Nanobody design against a Bradyrhizobium cold-shock protein

An exposed phenylalanine, flanked by others on the same beta sheet, marks the binding site on this cold-shock protein from an unclassified Bradyrhizobium. All structures and binding effects here come from computer modelling, not from measurement.

Target sequence: MPIARVTFVNQNRGFGFLRPESERDADLFFPVSNVVTDFDSIEVGDRVDYETLHDDRKPVGRQSKAVAVRVIGR

Starting nanobody: QVKLEESGGGLVQAGGSLRLSCAASGRIFDDDISGWFRQTPGKERELVAAIDSDEDRTHYADSVKGRFTISRDNAKSTVYLQMNSLKPEDTAVYYCAAIVIGKDDTYWGPGTQVTVSS

Computed backbone of the complex, before any changes:
């Protein structure tokens, strides 16, 4: 599973951004609905694993999103 | 539908400034988040800056904090990125993005090249 760091979280608006450990993976937006652990405890710098969903029906650049986001460490 | 178009890119000397604009057609800024990403060859897009429609709350990548400023003008349906103290490492294609939290979806512009020479 790909691994990323949380680079930003807005707990009031329910979203954040991920920086993958691989430079070949894009920075991703994630909403609270895509988090399987406790979103309210997420902090900047947390390590997460996540799944990437691809939807080939969408235009290029909108085909991938982060789902099943789970904190795995600090 | 949202259509985004960037402008203001170009060649600039290190230490210089550029202002990027992102015009949204067919809508006002009723998106949840507007942002700028950048991409160099061989790497994927990285977030540079984001501005939340709620109280214009802003977020910056550590590499640009203090040098770049994101802002928006709702009357013009335009988001700006003011880039100061530019470095050769800032050379990239810059993409405007509109992120719709409720739909878990992102719209992208075609990108504008920024080249910073030493």
């Amino acid at each position: 599973m790909p691994i990323a760091r949380v680079t930003f979280v807005n707990q009031n608006r329910g979203f954040g951004f991920l920086r993958p450990e691989s430079e070949r993976d894009a920075d991703l937006f994630f909403p609270v609905s895509n988090v399987v652990t406790d979103f309210d405890s997420i902090e900047v710098g947390d390590r997460v694993d996540y799944e990437t969903l691809h939807d080939d029906r969408k235009p290029v650049g909108r085909q991938s999103k982060a789902v099943a986001v789970r904190v795995i460490g600090r | 539908q949202v259509k985004l178009e960037e402008s203001g890119g170009g060649l600039v000397q290190a230490g210089g400034s550029l202002r990027l604009s992102c015009a949204a057609s067919g809508r006002i800024f009723d998106d949840d988040i507007s942002g700028w990403f950048r991409q160099t060859p061989g790497k994927e897009r990285e977030l540079v800056a984001a501005i939340d429609s709620d109280e214009d709350r802003t977020h910056y990548a550590d590499s640009v904090k203090g040098r770049f400023t994101i802002s928006r003008d709702n009357a013009k349906s335009t988001v700006y990125l003011q880039m100061n103290s530019l470095k050769p490492e800032d050379t990239a294609v810059y993409y405007c993005a509109a992120i719709v939290i409720g739909k878990d979806d992102t719209y992208w512009g075609p990108g504008t090249q920024v080249t910073v020479s030493s």

Numbering runs sequentially along each chain, without an antibody scheme. Every mutation is in the binder and is made on the parent sequence, the best design so far. Initially, binder Ile33, Leu47, Ala50, His59, Ile99 and Ile101 cover the target's Phe8, Phe15, Phe17 and Phe29.

The first round puts glycine in place of Asp52 and phenylalanine in place of Tyr107. Seemingly, the variant's predicted affinity is far lower than the parent's. The model cannot place it reliably, so its contacts are unknown. Glycine cannot form the salt bridge that CDR2's Asp52 makes with target Arg13, while phenylalanine keeps the ring that lies against target Arg62.

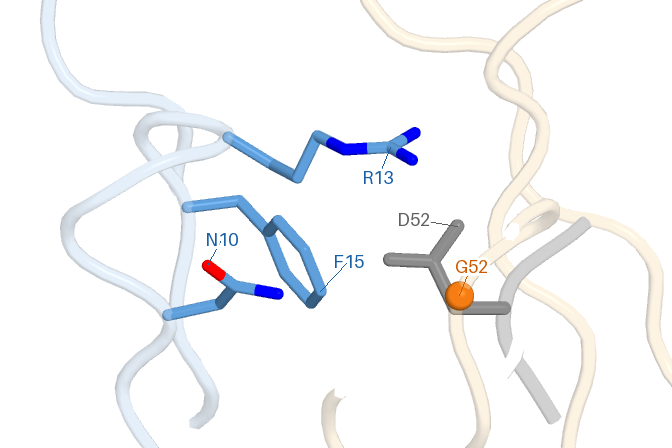
Glycine in place of Asp52 near target Asn10, Arg13 and Phe15, with the old side chain gray, the new orange and the target blue. Each close-up shows one of several predicted models, with close polar atoms joined by dashes; the text goes by what most predictions agree on, which may be fewer bonds.

Engineered into the parent, valine in place of Ile33 and aspartate in place of Glu55 greatly loosen predicted binding. No dependable arrangement emerges. Ile33, in CDR1, rests on target Phe15 and Phe29, whereas Glu55 has no lasting contact, so the smaller valine may cover those rings less well.

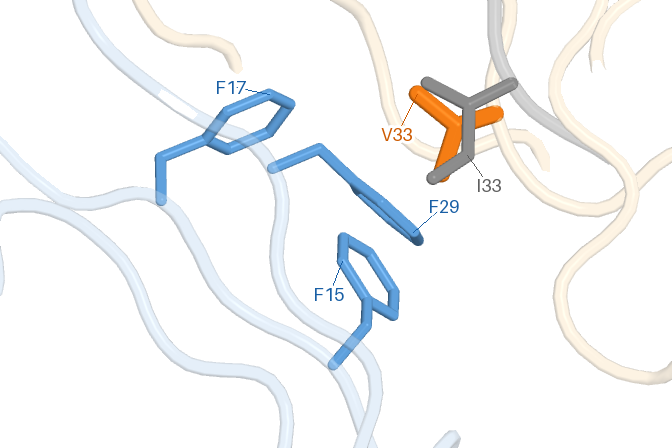
Valine in place of Ile33, with target Phe15, Phe17 and Phe29.

Looking at tyrosine in place of Asp52 with serine in place of Asp105, the computed binding verdict is strongly unfavorable. The binder's position is again uncertain. Both mutations remove a charge paired with a target arginine, Arg13 for Asp52 and Arg62 for CDR3's Asp105, and either could be responsible.

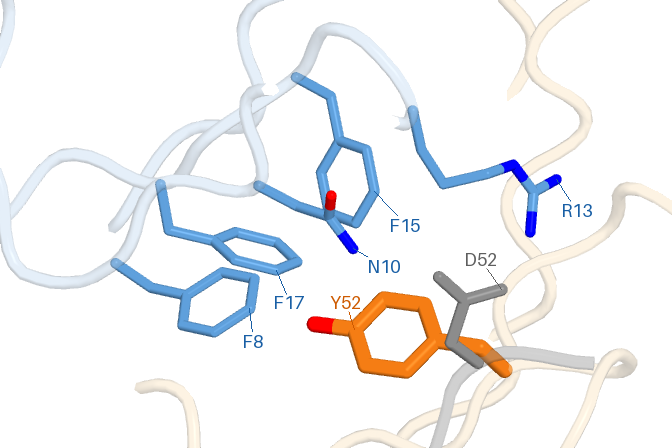
Tyrosine in place of Asp52, with target Phe8, Asn10, Arg13, Phe15 and Phe17.

With serine in place of Asp32 and glutamate in place of Asp52, predicted binding strength seems lower than for the parent. Ser32 gives up only a glancing contact with target Arg13. Glu52 keeps the charge but leaves Arg13, lying against target Phe8 and Phe15 and hydrogen bonding to Asn10. The salt bridge may therefore depend on aspartate's shorter reach.

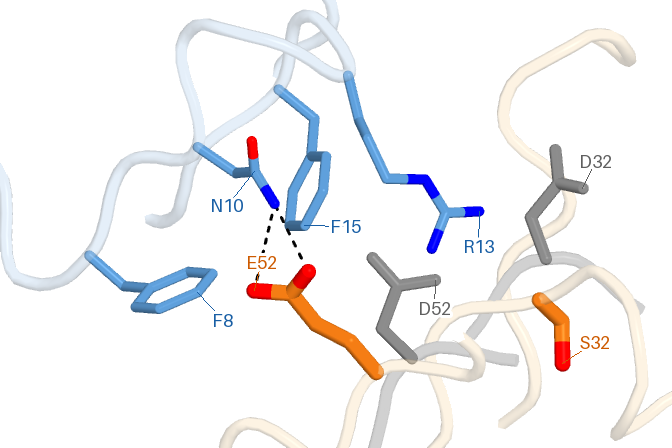
Glutamate in place of Asp52 and serine in place of Asp32, with target Phe8, Asn10, Arg13 and Phe15.

As long as serine in place of Arg57 and phenylalanine in place of Tyr107 are included, the binder is expected to track the parent closely. Arg57 only grazes target Asn10 and Asn12, and serine still grazes Asn10. Phe107 loses touch with target Arg62 at no evident cost, which points to Gly52 as the first round's problem. The parent stays unchanged.

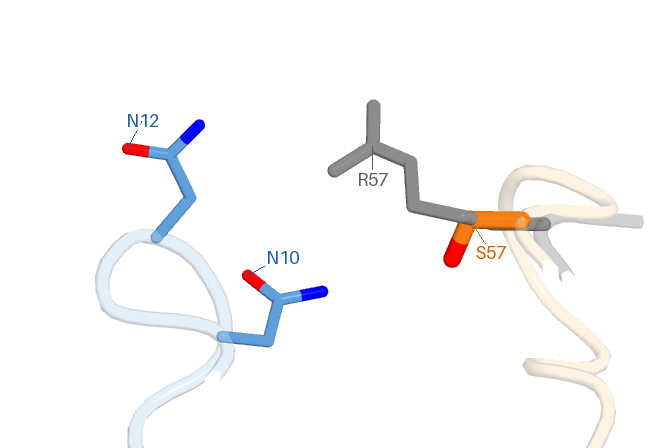
Serine in place of Arg57, with target Asn10 and Asn12.

Serine in place of Asp32 and of Asp104: likely a far poorer binder than the parent, by prediction. The model finds no trustworthy placement. Asp104, in CDR3, lies against target Pro31, hydrogen bonds to Asn34 and pairs with Lys65. With so much more to lose than Asp32, it is the likelier cause.

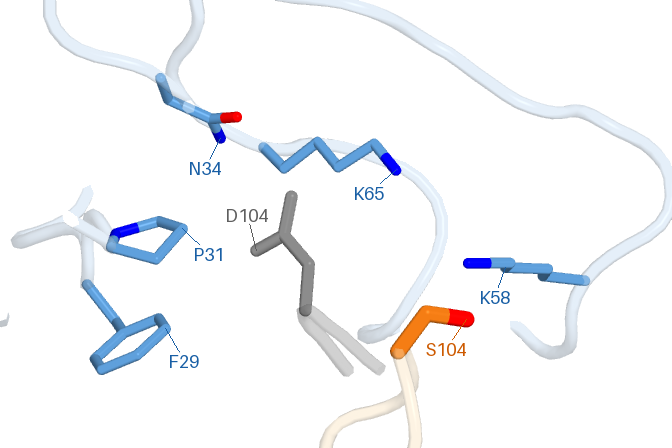
Serine in place of Asp104, laid onto the earlier design's pose, with target Phe29, Pro31, Asn34, Lys58 and Lys65.

Next come aspartate in place of Glu55 and arginine in place of Gly102. Seemingly, predicted affinity is higher than the parent's, and both mutations are carried forward. The contacts do not explain the gain: binder Asp55 just brushes target Asn10, Arg102 finds no stable partner, and Asp104 loses its salt bridge to target Lys65. The result does cast further suspicion on Val33 in the second round.

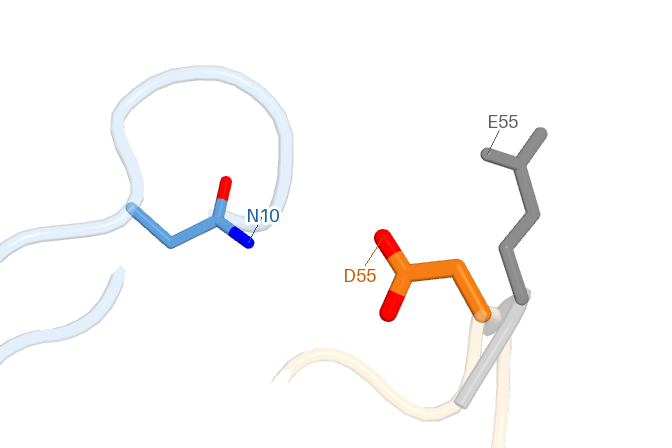
Aspartate in place of Glu55, with target Asn10.

Introduced into this new parent, glutamate in place of Asp32 and glycine in place of Asp104 loosen predicted binding. Glu32 skims target Arg13 as before. Gly104 loses the contacts with target Pro31 and Asn34 and only grazes Phe29 and Lys65. Binder Lys103 and Asp105 pick up bonds to Lys65, apparently without making up the difference.

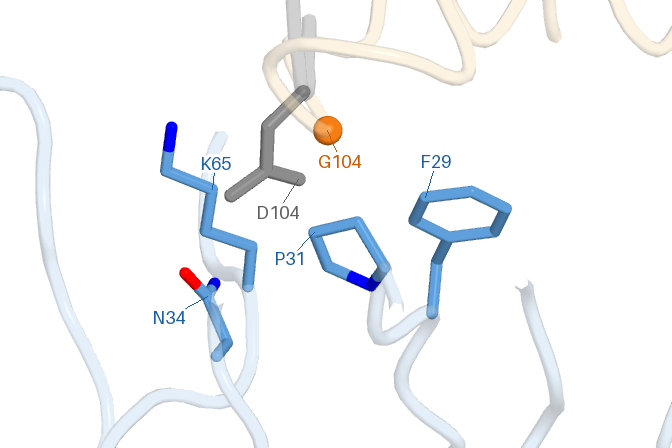
Glycine in place of Asp104, with target Phe29, Pro31, Asn34 and Lys65.

For proline in place of Ala50 with histidine in place of Arg57, the modelled verdict is strongly unfavorable. Pro50 keeps target Phe17 and adds Phe8, but His57 lets go of Phe8, where Arg57 rests in the current parent. Despite gains elsewhere, binder Ile101 leaves target Phe15. Proline, which cannot donate a backbone hydrogen bond, may also strain the start of CDR2.

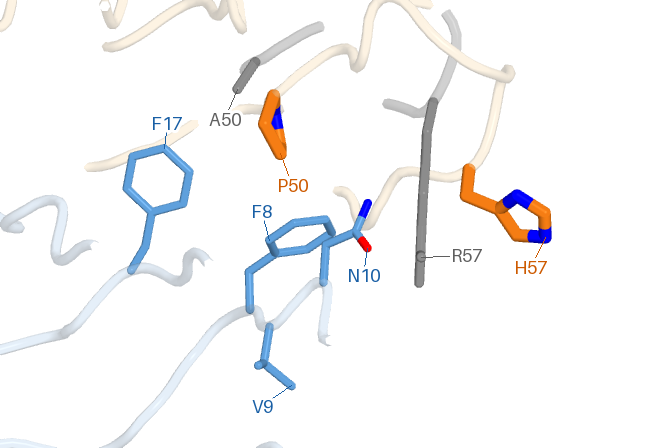
Proline in place of Ala50 and histidine in place of Arg57, with target Phe8, Val9, Asn10 and Phe17.

With aspartate in place of Ile33 and serine in place of Thr106, computed binding strength seems far below the parent's. The variant cannot be positioned with confidence. Thr106 has only slight contact with target Lys58, so the more plausible cause is a carboxylate put where isoleucine covers the nonpolar ring of target Phe15.

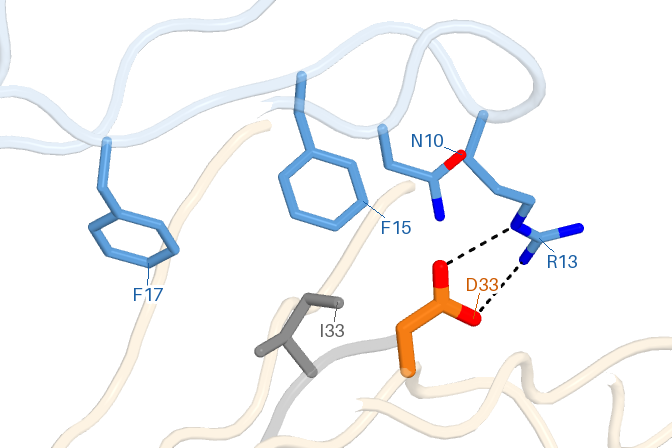
Aspartate in place of Ile33, with target Asn10, Arg13, Phe15 and Phe17.

As long as it carries serine in place of Asp55 and alanine in place of Asp104, the binder is predicted to underperform the parent badly. Ser55 drops a faint contact with target Asn10. Ala104 retains the backbone hydrogen bond to target Lys65 but loses Pro31 and Asn34, suggesting that the backbone bond alone is not enough.

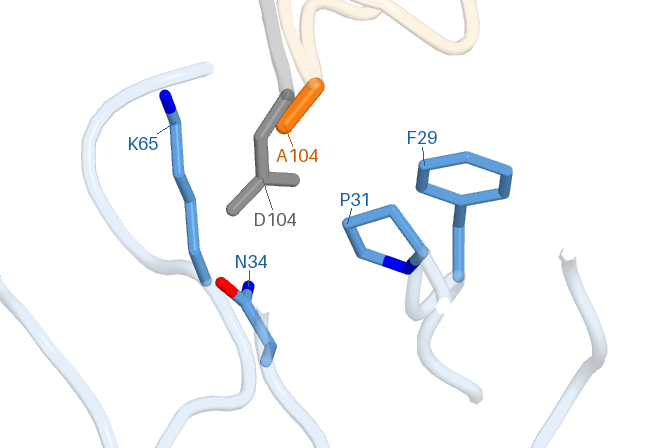
Alanine in place of Asp104, with target Phe29, Pro31, Asn34 and Lys65.

Glycine in place of Asp54 and isoleucine in place of Arg57: likely a better binder than the parent, in the model. Gly54 has less contact with target Arg13 than aspartate does, Ile57 takes over on target Phe8, and binder Asp55 gains a hydrogen bond to target Asn10. A branched hydrocarbon suits an aromatic ring, and glycine may let CDR2 settle, though neither is tested alone. Both join the parent sequence.

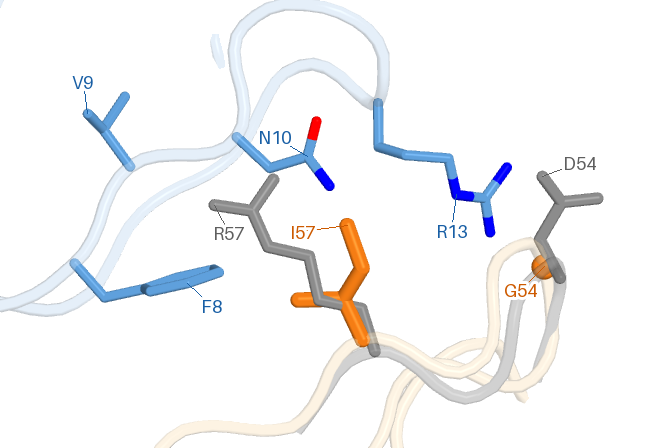
Isoleucine in place of Arg57 and glycine in place of Asp54, with target Phe8, Val9, Asn10 and Arg13.

Another round puts valine in place of Ile33 and tryptophan in place of Ile99. Predicted affinity is seemingly far lower than the parent's. Val33 still meets target Phe15 and Phe29, and Trp99, in CDR3, still meets Phe17 and Phe29. However, binder Ile101 loses Phe29 and Leu47 loses a backbone hydrogen bond to target Arg19. The changed shapes may upset the fit more than new salt bridges elsewhere can offset.

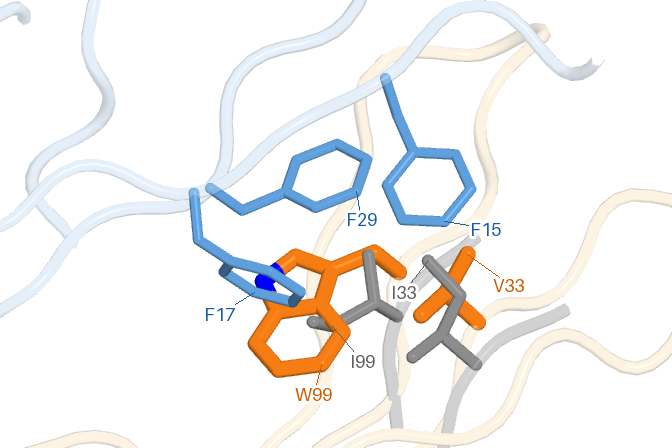
Valine in place of Ile33 and tryptophan in place of Ile99, with target Phe15, Phe17 and Phe29.

Built into the parent, valine in place of Ile99 and threonine in place of Ile101 sharply loosen modelled binding. No reliable complex results. These isoleucines together span target Phe15, Phe17 and Phe29, so shrinking both and adding a hydroxyl probably leaves the rings poorly covered.

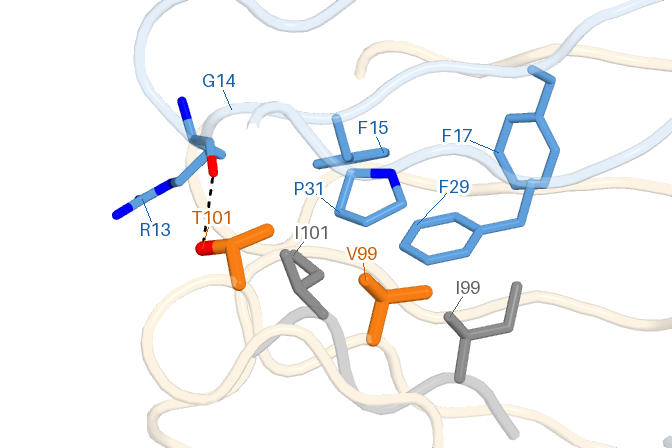
Threonine in place of Ile101 and valine in place of Ile99, with target Arg13, Gly14, Phe15, Phe17, Phe29 and Pro31.

Looking at tyrosine in place of Gly54 with methionine in place of Ile99, the predicted verdict is unfavorable. Tyr54 adds contact with target Arg13, and Met99 keeps Phe17 and Phe29. Yet binder Ile33 leaves target Phe29, and the framework loses contacts with target Arg19 and Glu23. Either mutation may shift how the binder sits.

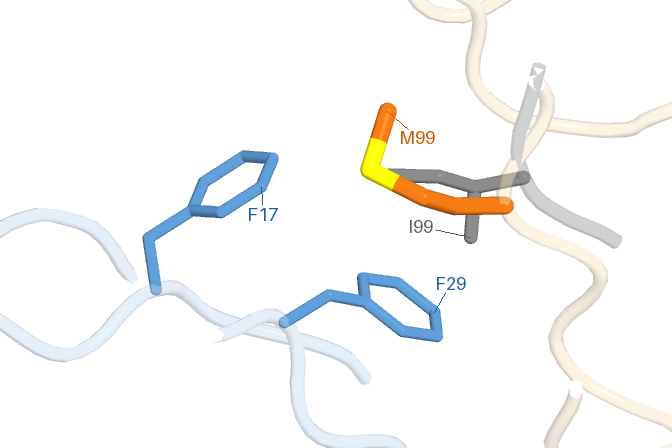
Methionine in place of Ile99, with target Phe17 and Phe29.

With threonine in place of Ile33 and asparagine in place of Asp104, expected binding strength is far lower than for the parent. Thr33 holds target Phe15 but loses Phe29. Asn104 stays on target Pro31 and reaches Phe29 and Lys65, yet lacks the hydrogen bond to Asn34. Similar size appears insufficient at one or both positions.

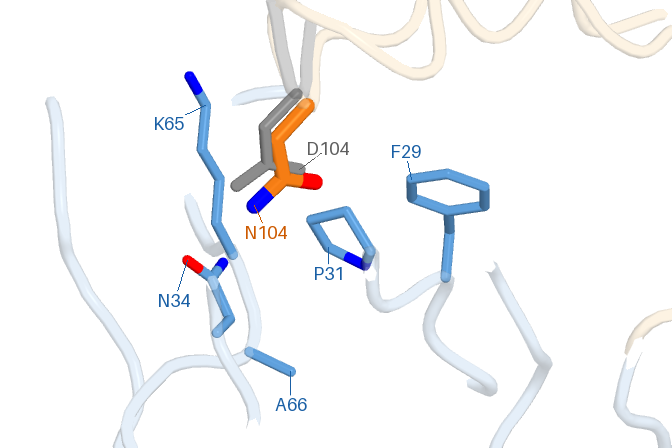
Asparagine in place of Asp104, with target Phe29, Pro31, Asn34, Lys65 and Ala66.

The best design carries Gly54, Asp55, Ile57 and Arg102. It is predicted to bind far better than the starting nanobody, through a confidently modelled interface.

Final sequence: QVKLEESGGGLVQAGGSLRLSCAASGRIFDDDISGWFRQTPGKERELVAAIDSGDDITHYADSVKGRFTISRDNAKSTVYLQMNSLKPEDTAVYYCAAIVIRKDDTYWGPGTQVTVSS

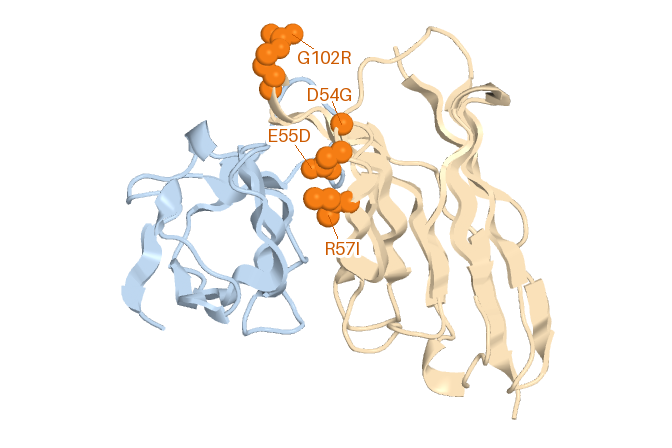
The final complex, with the target pale blue, the binder pale orange and side chains that differ from the start as orange spheres.

The predictions favor nonpolar cover for the target's phenylalanines: binder Ile33 and Ile101 on Phe15 and Phe29, Ile99 on Phe17 and Phe29, Leu47 and Ala50 on Phe17, and Ile57 and His59 on Phe8. At the rim they favor aspartates, with binder Asp52 paired with target Arg13, binder Asp55 bonded to target Asn10, and binder Asp104 against target Pro31 and Asn34. The Asp104 salt bridge to target Lys65 appears dispensable. Framework residues 43 to 45 hold the target loop from Glu23 to Asp27, partly through backbone hydrogen bonds, though mutations there are untested.

The predictions argue against resizing Ile33, Ile99 or Ile101, making those positions polar, putting proline at 50, or replacing Asp52 or Asp104, even with close relatives. Because mutations come in pairs, these inferences are firmest where different replacements at one position all fare poorly.